Antibody recognition of a helical site on a Pseudoxanthomonas histidine kinase

A surface that places exposed hydrophobic side chains beside a run of carboxylates poses a double problem: its partner must exclude water from one region while compensating for the hydration lost by the other. Such a site occurs on a histidine kinase from Pseudoxanthomonas, spread over two helices and the loop between them, and the binder here is an antibody Fv. All structures and changes in binding described here are computed predictions, with nothing measured at the bench.

Target sequence: MSRPQDEELLLHELRNRINMIGFALHAYRRDQDPAHLDELHDAYEAAVDLLGRLDSHRRPAPKGGSAETPRPTGQA

Starting antibody: VH: QVQLVQSGAEVKKPGASVKVSCKASGYLSKDSKIHWVRQAPGQRLEWMGWILFYFGLTRYSQKFQDRVTITRDTSTTTAYMELSSLRSEDTAVYYCALSSTGDSGHGMPIWGQGTMVTVSS VL: DIVMTQSPDSLAVSLGERATINCKSSQSLFVPNRGKNYLAWYQQKPGQPPNLLIYWASTRASGVPDRFSGSGSGTDFTLTISSLQAEDVAVYYCHQSYGRTLTFGGGTKVEIK

Here is the predicted structure of the unmutated complex.
């Protein structure tokens, strides 16, 4: 069972990644450096990972069964 | 102009970890990156990774990605590099360096003084 | 990783003479959207951190003397010291920031003949 402090840290980090996506997009629109798109993509992948970890913190355990979960695979 | 001041020399045994700090004097903009670069005696410069300081996003060299962790503390304007599972081959000077524009094309105009890490049994 | 190859490994030049250092990358460093090559040159003296000399292949960093110039594009780059001075004895490194990971050349040691 996760603590509320752990969830708050994940939410803080998720907000930070969203803000970075916005920052990178604006930087790219200004100067056209493709490095900003690479950084934007990295921030997006991190945000998706954080969303998955937050979803795990909030989901109750499945009732009455051993549901087969997929093997974890990292999303890049 | 921003200055980077690194923590002092370290002597470590194989298998240990080392954490080097890099404190920036002055303001770092949102596009500032702190890079970590090492140099073994008589060898070339070797880029280890960077952290986009404000946002905390990191990128690592493939060589080091399994053993290096780069972090920062925004309240003290300090970046950290931790290298684990040390071997004698990790004996080197470790530098932090700043991209003042965050633009990968500008190079790194500002460097810390270096931190000697010696790994010996 | 983009491989950066410098030549020569070392070079001895008389005071006041020209020093020429070559750097070749395993792929083009030219960014069309920017019109720039993401190639930099660093000078490193013993016991000191590297010092940025040139970025975007040919732009001198602030405070760098006019005798240092960079040229080249794509995969082939040159650092030229037009009139070598005693304080120019150092190791010189090329460096690319085009790829996702950054790499340095092997260095060129410049000495006075």
């Amino acid at each position: 069972m996760s603590r509320p402090q752990d969830e708050e840290l994940l939410l803080h980090e998720l907000r930070n990644r969203i803000n970075m996506i916005g920052f990178a997009l604006h930087a790219y629109r200004r100067d056209q450096d493709p490095a900003h798109l690479d950084e934007l993509h990295d921030a997006y992948e991190a945000a998706v990972d954080l969303l998955g970890r937050l979803d795990s913190h909030r989901r109750p355990a499945p009732k009455g069964g051993s549901a087969e979960t997929p093997r974890p695979t990292g999303q890049a | 102009q921003v200055q980077l001041v690194q923590s002092g020399a370290e002597v470590k045994k194989p298998g240990a970890s080392v954490k080097v700090s890099c404190k920036a004097s002055g303001y770092l903009s949102k596009d500032s990156k702190i890079h970590w670069v090492r140099q073994a005696p008589g060898q070339r410069l070797e880029w280890m990774g960077w952290i986009l300081f404000y946002f905390g996003l990191t990128r690592y060299s493939q060589k080091f990605q399994d053993r290096v962790t780069i972090t920062r503390d925004t309240s003290t304007t300090t970046a950290y590099m931790e290298l684990s599972s040390l071997r004698s081959e990790d004996t080197a000077v470790y530098y932090c360096a700043l991209s003042s524009t965050g633009d990968s094309g500008h190079g790194m105009p500002i460097w810390g003084q270096g931190t000697m890490v010696t790994v010996s049994s | 990783d983009i491989v950066m190859t410098q030549s020569p490994d070392s070079l001895a030049v008389s005071l006041g003479e020209r020093a020429t250092i070559n750097c070749k990358s395993s792929q083009s460093l030219f960014v069309p959207n920017r019109g720039k090559n993401y190639l930099a040159w660093y000078q490193q003296k013993p016991g000191q951190p590297p010092n940025l000399l040139i970025y975007w292949a040919s732009t001198r960093a602030s405070g760098v003397p006019d005798r240092f110039s960079g040229s080249g594009s794509g995969t082939d780059f040159t650092l030229t010291i037009s009139s070598l001075q005693a304080e120019d004895v150092a190791v010189y490194y090329c460096h690319q920031s085009y790829g996702r990971t950054l790499t340095f050349g092997g260095g060129t040691k410049v000495e006075i003949k």

Residues are numbered sequentially along each chain, not by an antibody convention. In the starting model, the heavy chain covers target Met20 and Phe23 on one helix and reaches Glu39 and Asp42 on the other, while light-chain CDR1 lies along the connecting loop. Each step mutates the template, the best design so far.

The first step combines heavy-chain Gly56Phe and Leu57His with light-chain Arg100Ser, and ranks far lower. In the template, heavy-chain Gly56 grazes target Arg17, heavy-chain Leu57 rests against target Met20 and Asp42, and light-chain Arg100 forms a salt bridge with that aspartate. The variant cannot be placed reliably, so crowding and loss of the ion pair are only possible causes.

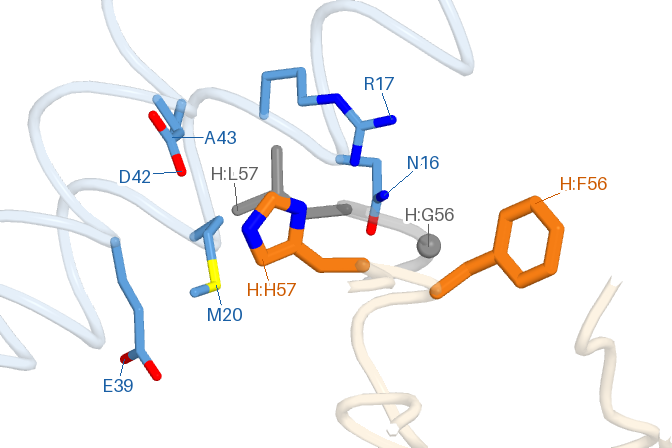
Heavy-chain Leu57His and Gly56Phe near target Arg17, Met20 and Asp42, with old side chains in gray, new ones in orange and target residues in blue. Only one of the repeated predictions is pictured each time, with dashes for its possible hydrogen bonds; a bond that most other predictions lack is treated as absent in the text.

Heavy-chain Asp103Thr with light-chain Asn33Asp and Arg100Lys is predicted to bind worse. The threonine removes a negative charge near target Asp33, but the light chain gives up a good deal. Its residue 33 no longer hydrogen-bonds to the backbone of target Gln32, its Lys100 leans on target Asp38 instead of pairing with Asp42, and its Arg34 loses a salt bridge to target Asp31. These losses probably outweigh the relief of repulsion.

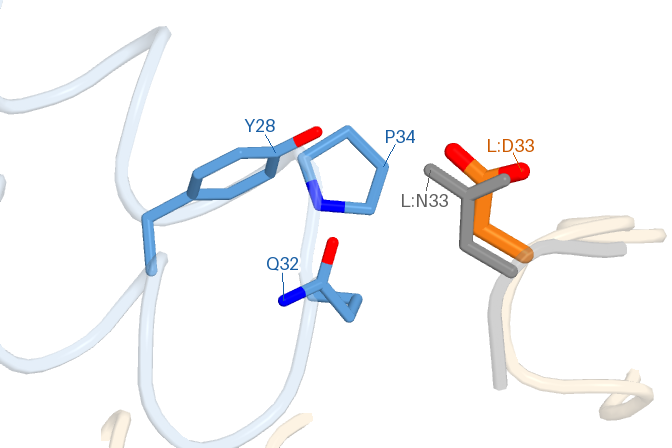
Light-chain Asn33Asp beside target Tyr28, Gln32 and Pro34.

Heavy-chain Lys30Glu and Leu52Met come out ahead in the prediction, giving a new template. Where the leucine touches target Met20, the longer, more flexible methionine reaches Glu39 as well; the glutamate only brushes target Phe23. The pose shifts, moving heavy-chain Asp103 away from target Asp33 and pairing heavy-chain Arg72 with target Glu13. The gain may lie in this reseating, and neither mutation can claim it alone.

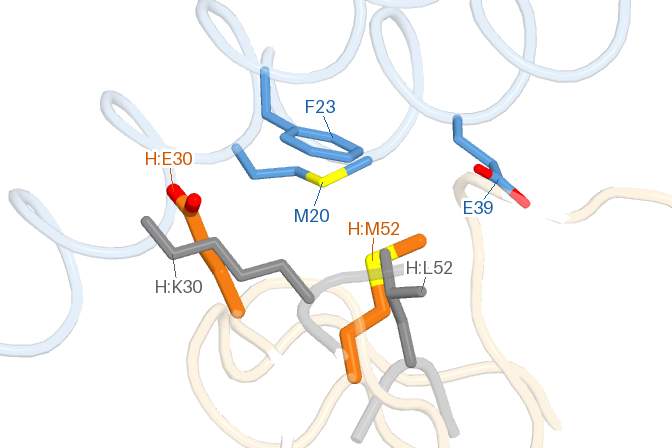
Heavy-chain Leu52Met and Lys30Glu with target Met20, Phe23 and Glu39.

With heavy-chain Asp31Glu, Tyr54Thr and Ser100Gly, the design ranks higher and becomes the template. Heavy-chain Glu31 stays against target Phe23 and adds a salt bridge to target Arg30, plausibly through the reach of its extra methylene. Neither the threonine nor the glycine makes a lasting contact. The pose moves again: the ion pair with target Glu13 goes, while heavy-chain His106 hydrogen-bonds to target Asp33 and light-chain Arg34 to the backbone of target Asp31. Credit belongs to the set.

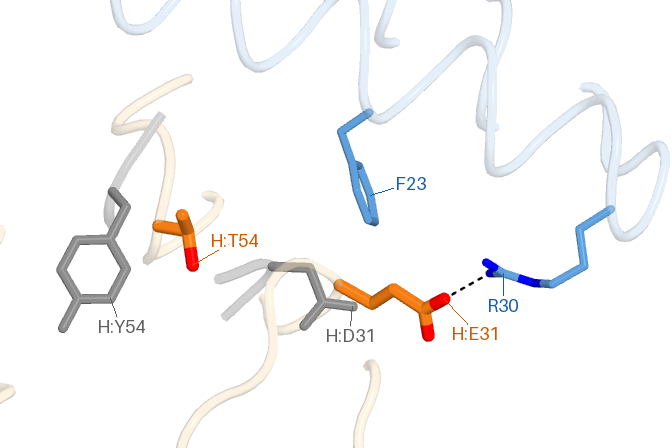
Heavy-chain Asp31Glu and Tyr54Thr with target Phe23 and Arg30.

Heavy-chain Met52Val, Phe55His and Leu57Tyr are together predicted to be very harmful. The short valine scarcely reaches target Met20. The histidine still meets target Met20 and Phe23, but lacks the phenylalanine's contact with Asn19 and its backbone hydrogen bond to Arg17. The tyrosine gains a hydrogen bond to target Asp42 but leaves Met20. Poorer coverage of the hydrophobic patch is a likely explanation.

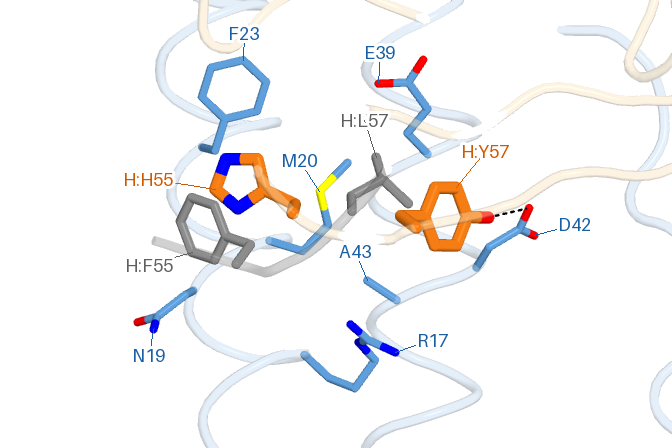
Heavy-chain Leu57Tyr and Phe55His among target Asn19, Met20, Phe23 and Asp42.

Pairing heavy-chain His106Arg with light-chain Val31Thr puts the design far behind in the prediction. Arginine might seem a natural partner for target Asp33, yet it finds no stable contact, and the histidine's hydrogen bond is lost. Threonine, similar to valine in size but more polar, keeps only a glancing contact with target Pro34. Either loss could matter.

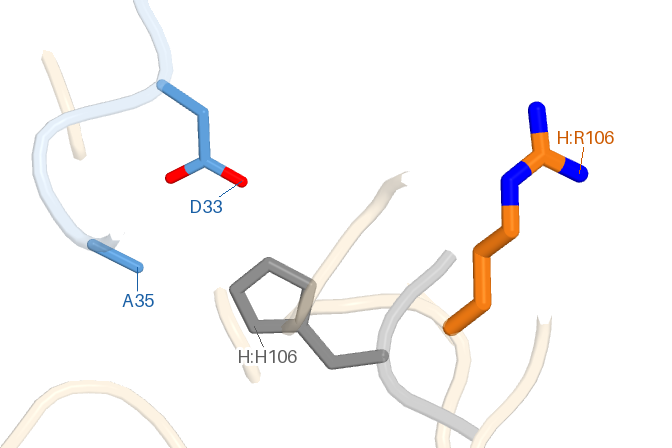
Heavy-chain His106Arg near target Asp33 and Ala35.

Light-chain Pro32Ser and Arg34Tyr are predicted to be harmless, with no clear gain, so the template stays. Neither proline nor serine engages the target steadily. The tyrosine forfeits the arginine's salt bridge to target Asp33 and hydrogen bond to the Asp31 backbone, but lies across target Gln32, Asp33 and Pro34. Broad packing apparently can stand in for polar bonds here.

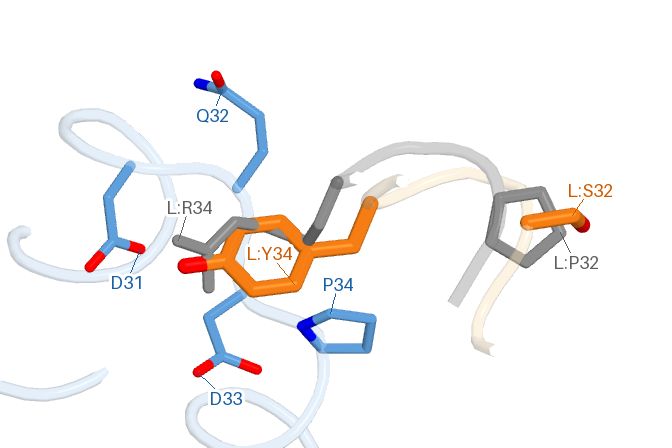
Light-chain Arg34Tyr and Pro32Ser along target Asp31 to Pro34.

The step to heavy-chain Phe55Leu and Leu57Phe ranks far lower. The leucine retains target Phe23 but loses Arg17, Asn19 and Met20. The new phenylalanine keeps its predecessor's contacts and adds target Ala43, which suggests that extra packing at heavy-chain position 57 cannot replace a ring at position 55.

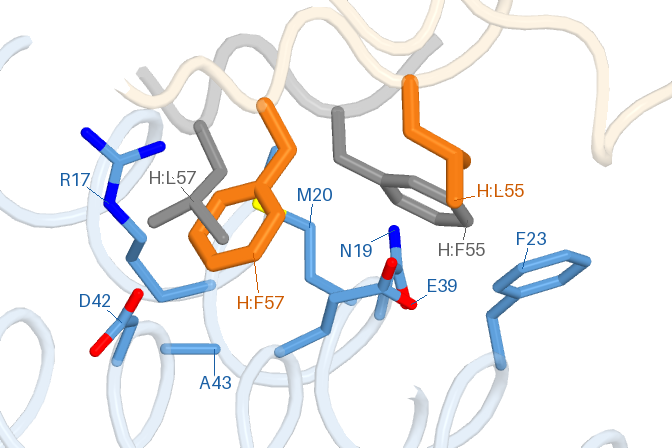
Heavy-chain Leu57Phe and Phe55Leu with target Met20, Phe23, Glu39 and Ala43.

Heavy-chain Gly56Glu with light-chain Val31Met ranks about level and is not carried forward. The glutamate only skims target Asn16 and Arg17, forming no salt bridge, and the methionine takes over the nonpolar contact with target Pro34. Both positions seem able to accept a longer, flexible side chain.

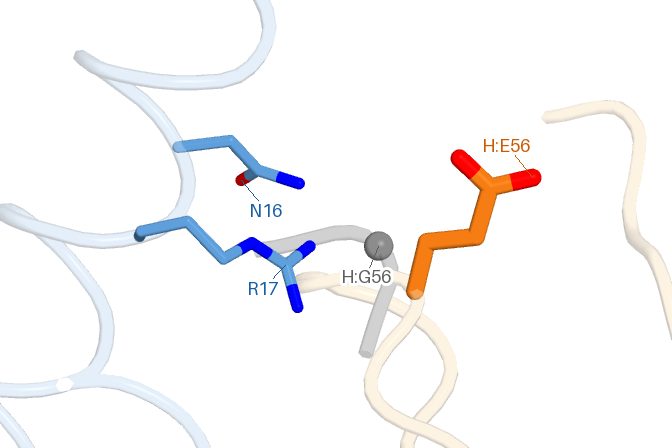
Heavy-chain Gly56Glu beside target Asn16 and Arg17.

Heavy-chain Glu30Pro and Glu31Asp leave the prediction essentially unchanged, and the template stands. Both new residues still lie against target Phe23, but the shorter aspartate makes no salt bridge to target Arg30. That ion pair appears dispensable, a reason not to attribute the earlier gain to it alone.

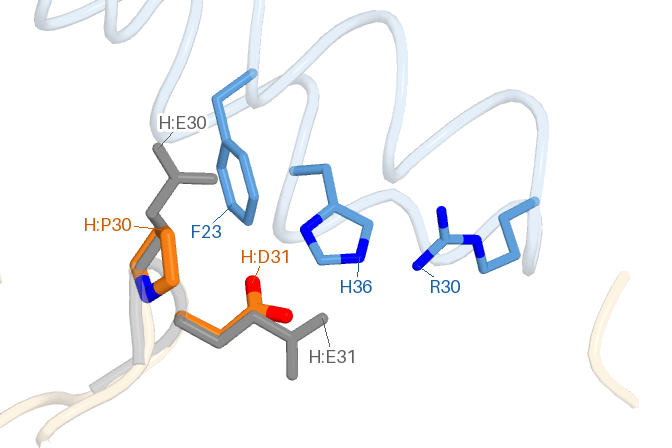
Heavy-chain Glu31Asp and Glu30Pro with target Phe23, Arg30 and His36.

A variant bearing heavy-chain Phe55Leu and light-chain Asn33Gly is predicted to bind much worse. This time the leucine holds target Arg17, Asn19 and Met20 but lets go of Phe23. The glycine loses the asparagine's hydrogen bond to the backbone of target Gln32. Contacts suffer at both helix and loop, and their effects cannot be separated.

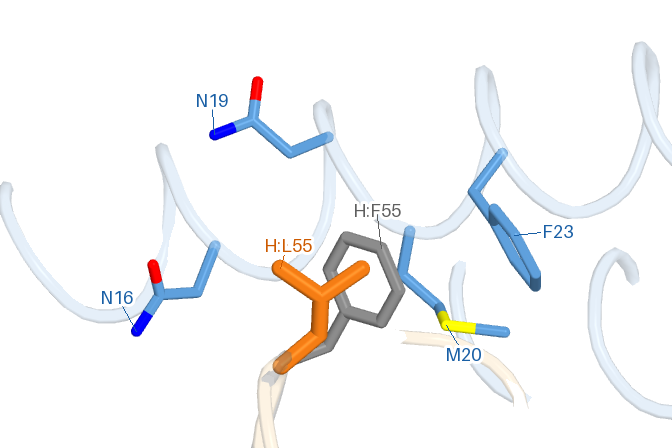
Heavy-chain Phe55Leu near target Asn19, Met20 and Phe23.

Heavy-chain Lys33Glu and light-chain Arg34Lys come out far behind in the prediction. No trustworthy pose emerges, but in the template heavy-chain Lys33 pairs with target Glu39, so a glutamate there would bring like charges together. This reversal is the likelier cause, since the light-chain mutation preserves charge at a position that tolerates tyrosine.

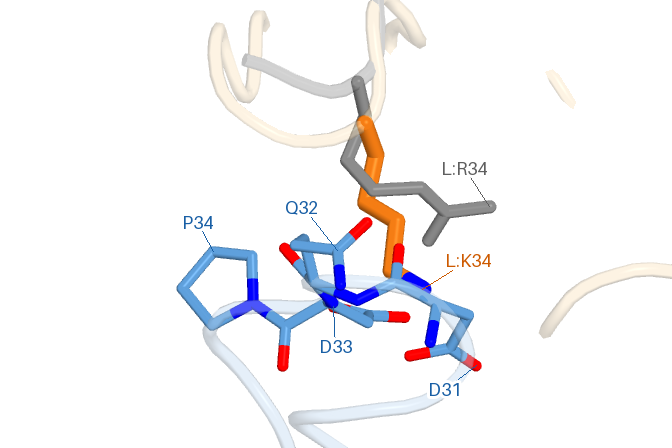
Light-chain Arg34Lys, laid onto the template's pose, beside target Asp31 to Pro34.

Heavy-chain Leu57Ala and light-chain Pro32Ser are predicted to be helpful, and both enter the template. The alanine keeps contact with target Met20 while withdrawing from Glu39 and Asp42. Heavy-chain Trp50 also leaves target Glu39, and heavy-chain Met52 gains target Phe23, though it does so in unimproved variants too. Less nonpolar bulk against the carboxylates may leave them better hydrated. The serine has no steady contact and appears in an earlier neutral step, which points to the alanine without proving its role.

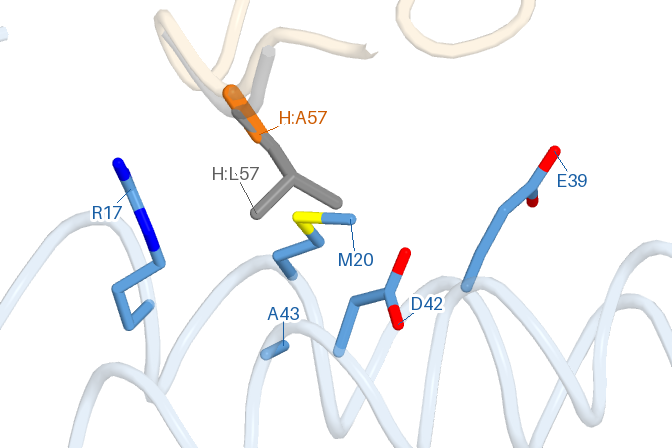
Heavy-chain Leu57Ala with target Met20, Glu39 and Asp42.

When heavy-chain Phe55Leu is joined by heavy-chain His106Glu, the design ranks far lower. The leucine touches target Asn19, Met20 and Phe23, but the backbone hydrogen bond to Arg17 is gone. The glutamate loses the histidine's bond to target Asp33, perhaps through repulsion. In the shifted pose, that aspartate gains hydrogen bonding from heavy-chain Ser104, but loses its salt bridge to light-chain Arg34 and again sits near heavy-chain Asp103.

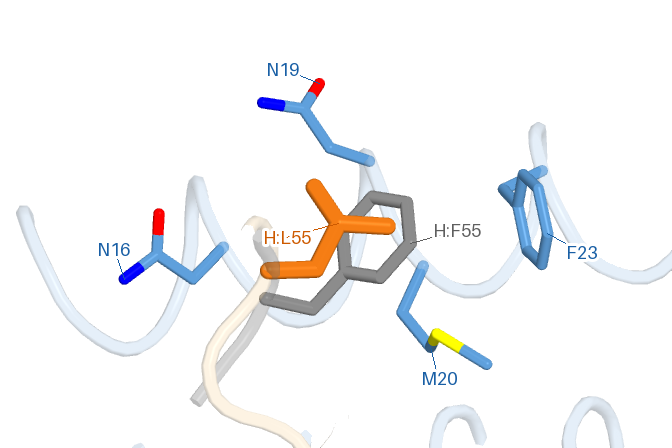
Heavy-chain Phe55Leu with target Asn16, Asn19, Met20 and Phe23.

Heavy-chain Glu30Asp, Phe55Val and Arg59Asn are predicted to bind much worse. The model settles on no dependable pose, so any explanation rests on the template. There, valine would offer the hydrophobic patch much less surface than phenylalanine, and neutral asparagine could not reproduce the arginine's salt bridge to target Asp42.

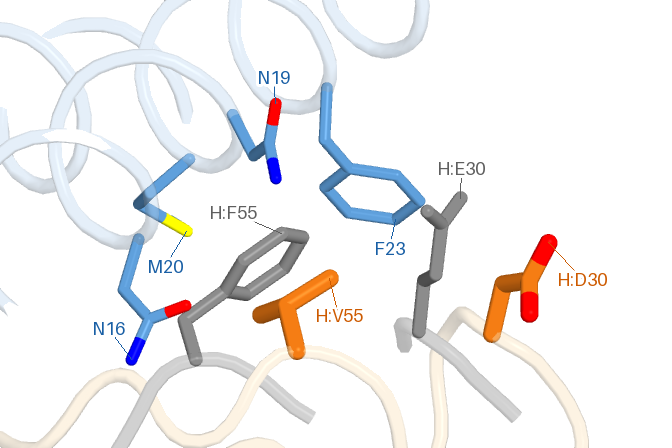
Heavy-chain Phe55Val and Glu30Asp with target Asn19, Met20 and Phe23.

Heavy-chain Phe55Tyr with light-chain Arg34Glu falls far behind in the prediction. The tyrosine preserves the ring's packing but not the backbone hydrogen bond to target Arg17. The glutamate hydrogen-bonds to the backbone of target Asp33, yet loses the salt bridge and brings negative charge close to target Asp31. Repulsion is a plausible cause, although the tyrosine's hydroxyl may also carry a cost.

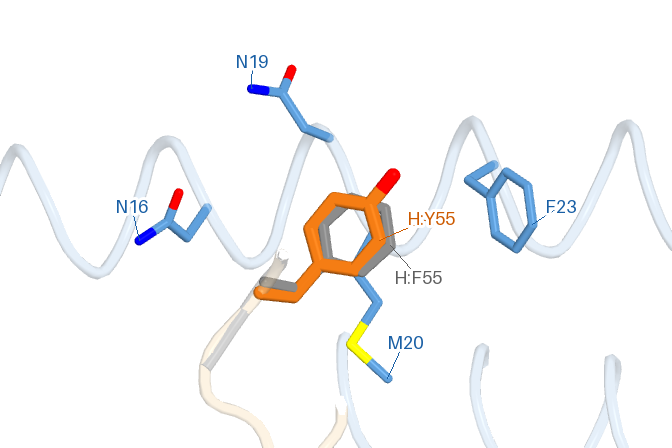
Heavy-chain Phe55Tyr against target Asn19, Met20 and Phe23.

The best design overall carries heavy-chain Lys30Glu, Asp31Glu, Leu52Met, Tyr54Thr, Leu57Ala and Ser100Gly, with light-chain Pro32Ser. It ranks far higher than the starting antibody, and its interface is modelled with confidence.

Its sequence: VH: QVQLVQSGAEVKKPGASVKVSCKASGYLSEESKIHWVRQAPGQRLEWMGWIMFTFGATRYSQKFQDRVTITRDTSTTTAYMELSSLRSEDTAVYYCALSGTGDSGHGMPIWGQGTMVTVSS VL: DIVMTQSPDSLAVSLGERATINCKSSQSLFVSNRGKNYLAWYQQKPGQPPNLLIYWASTRASGVPDRFSGSGSGTDFTLTISSLQAEDVAVYYCHQSYGRTLTFGGGTKVEIK

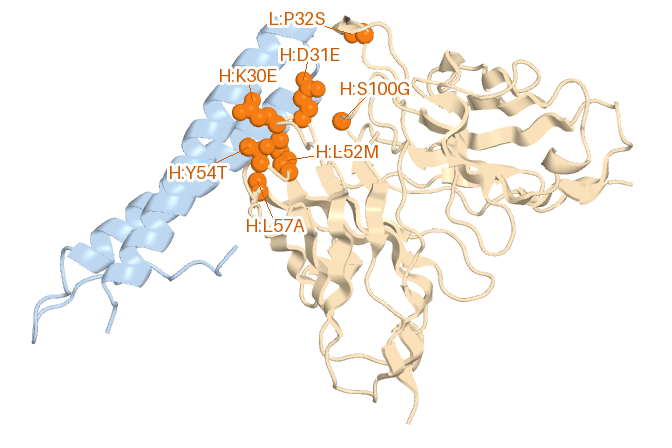
The whole final complex, with the target in pale blue, the antibody in pale orange and side chains that differ from the start as orange spheres.

At target Met20 and Phe23, the predictions favor a close-fitting nonpolar cover: phenylalanine at heavy-chain position 55, supported by flexible methionine at 52 and small alanine at 57. Every variant that replaces this phenylalanine, or puts a ring at heavy-chain position 57, ranks far lower, though always in company with other mutations. Heavy-chain positions 30 and 31, which flank target Phe23, allow some variation.

Over the acidic part of the site, the predictions favor cations and hydrogen-bond donors: heavy-chain Lys33 for target Glu39, heavy-chain Arg59 and light-chain Arg100 for target Asp42, and heavy-chain His106 with light-chain Tyr38 for target Asp33. Light-chain CDR1 is well served by Asn33 bonding to the target backbone, arginine or tyrosine at its position 34, and a nonpolar residue at its position 31 against target Pro34. The changes to avoid are those that uncover the hydrophobic patch, strip the target's carboxylates of their partners without compensation, or set new negative charges opposite them.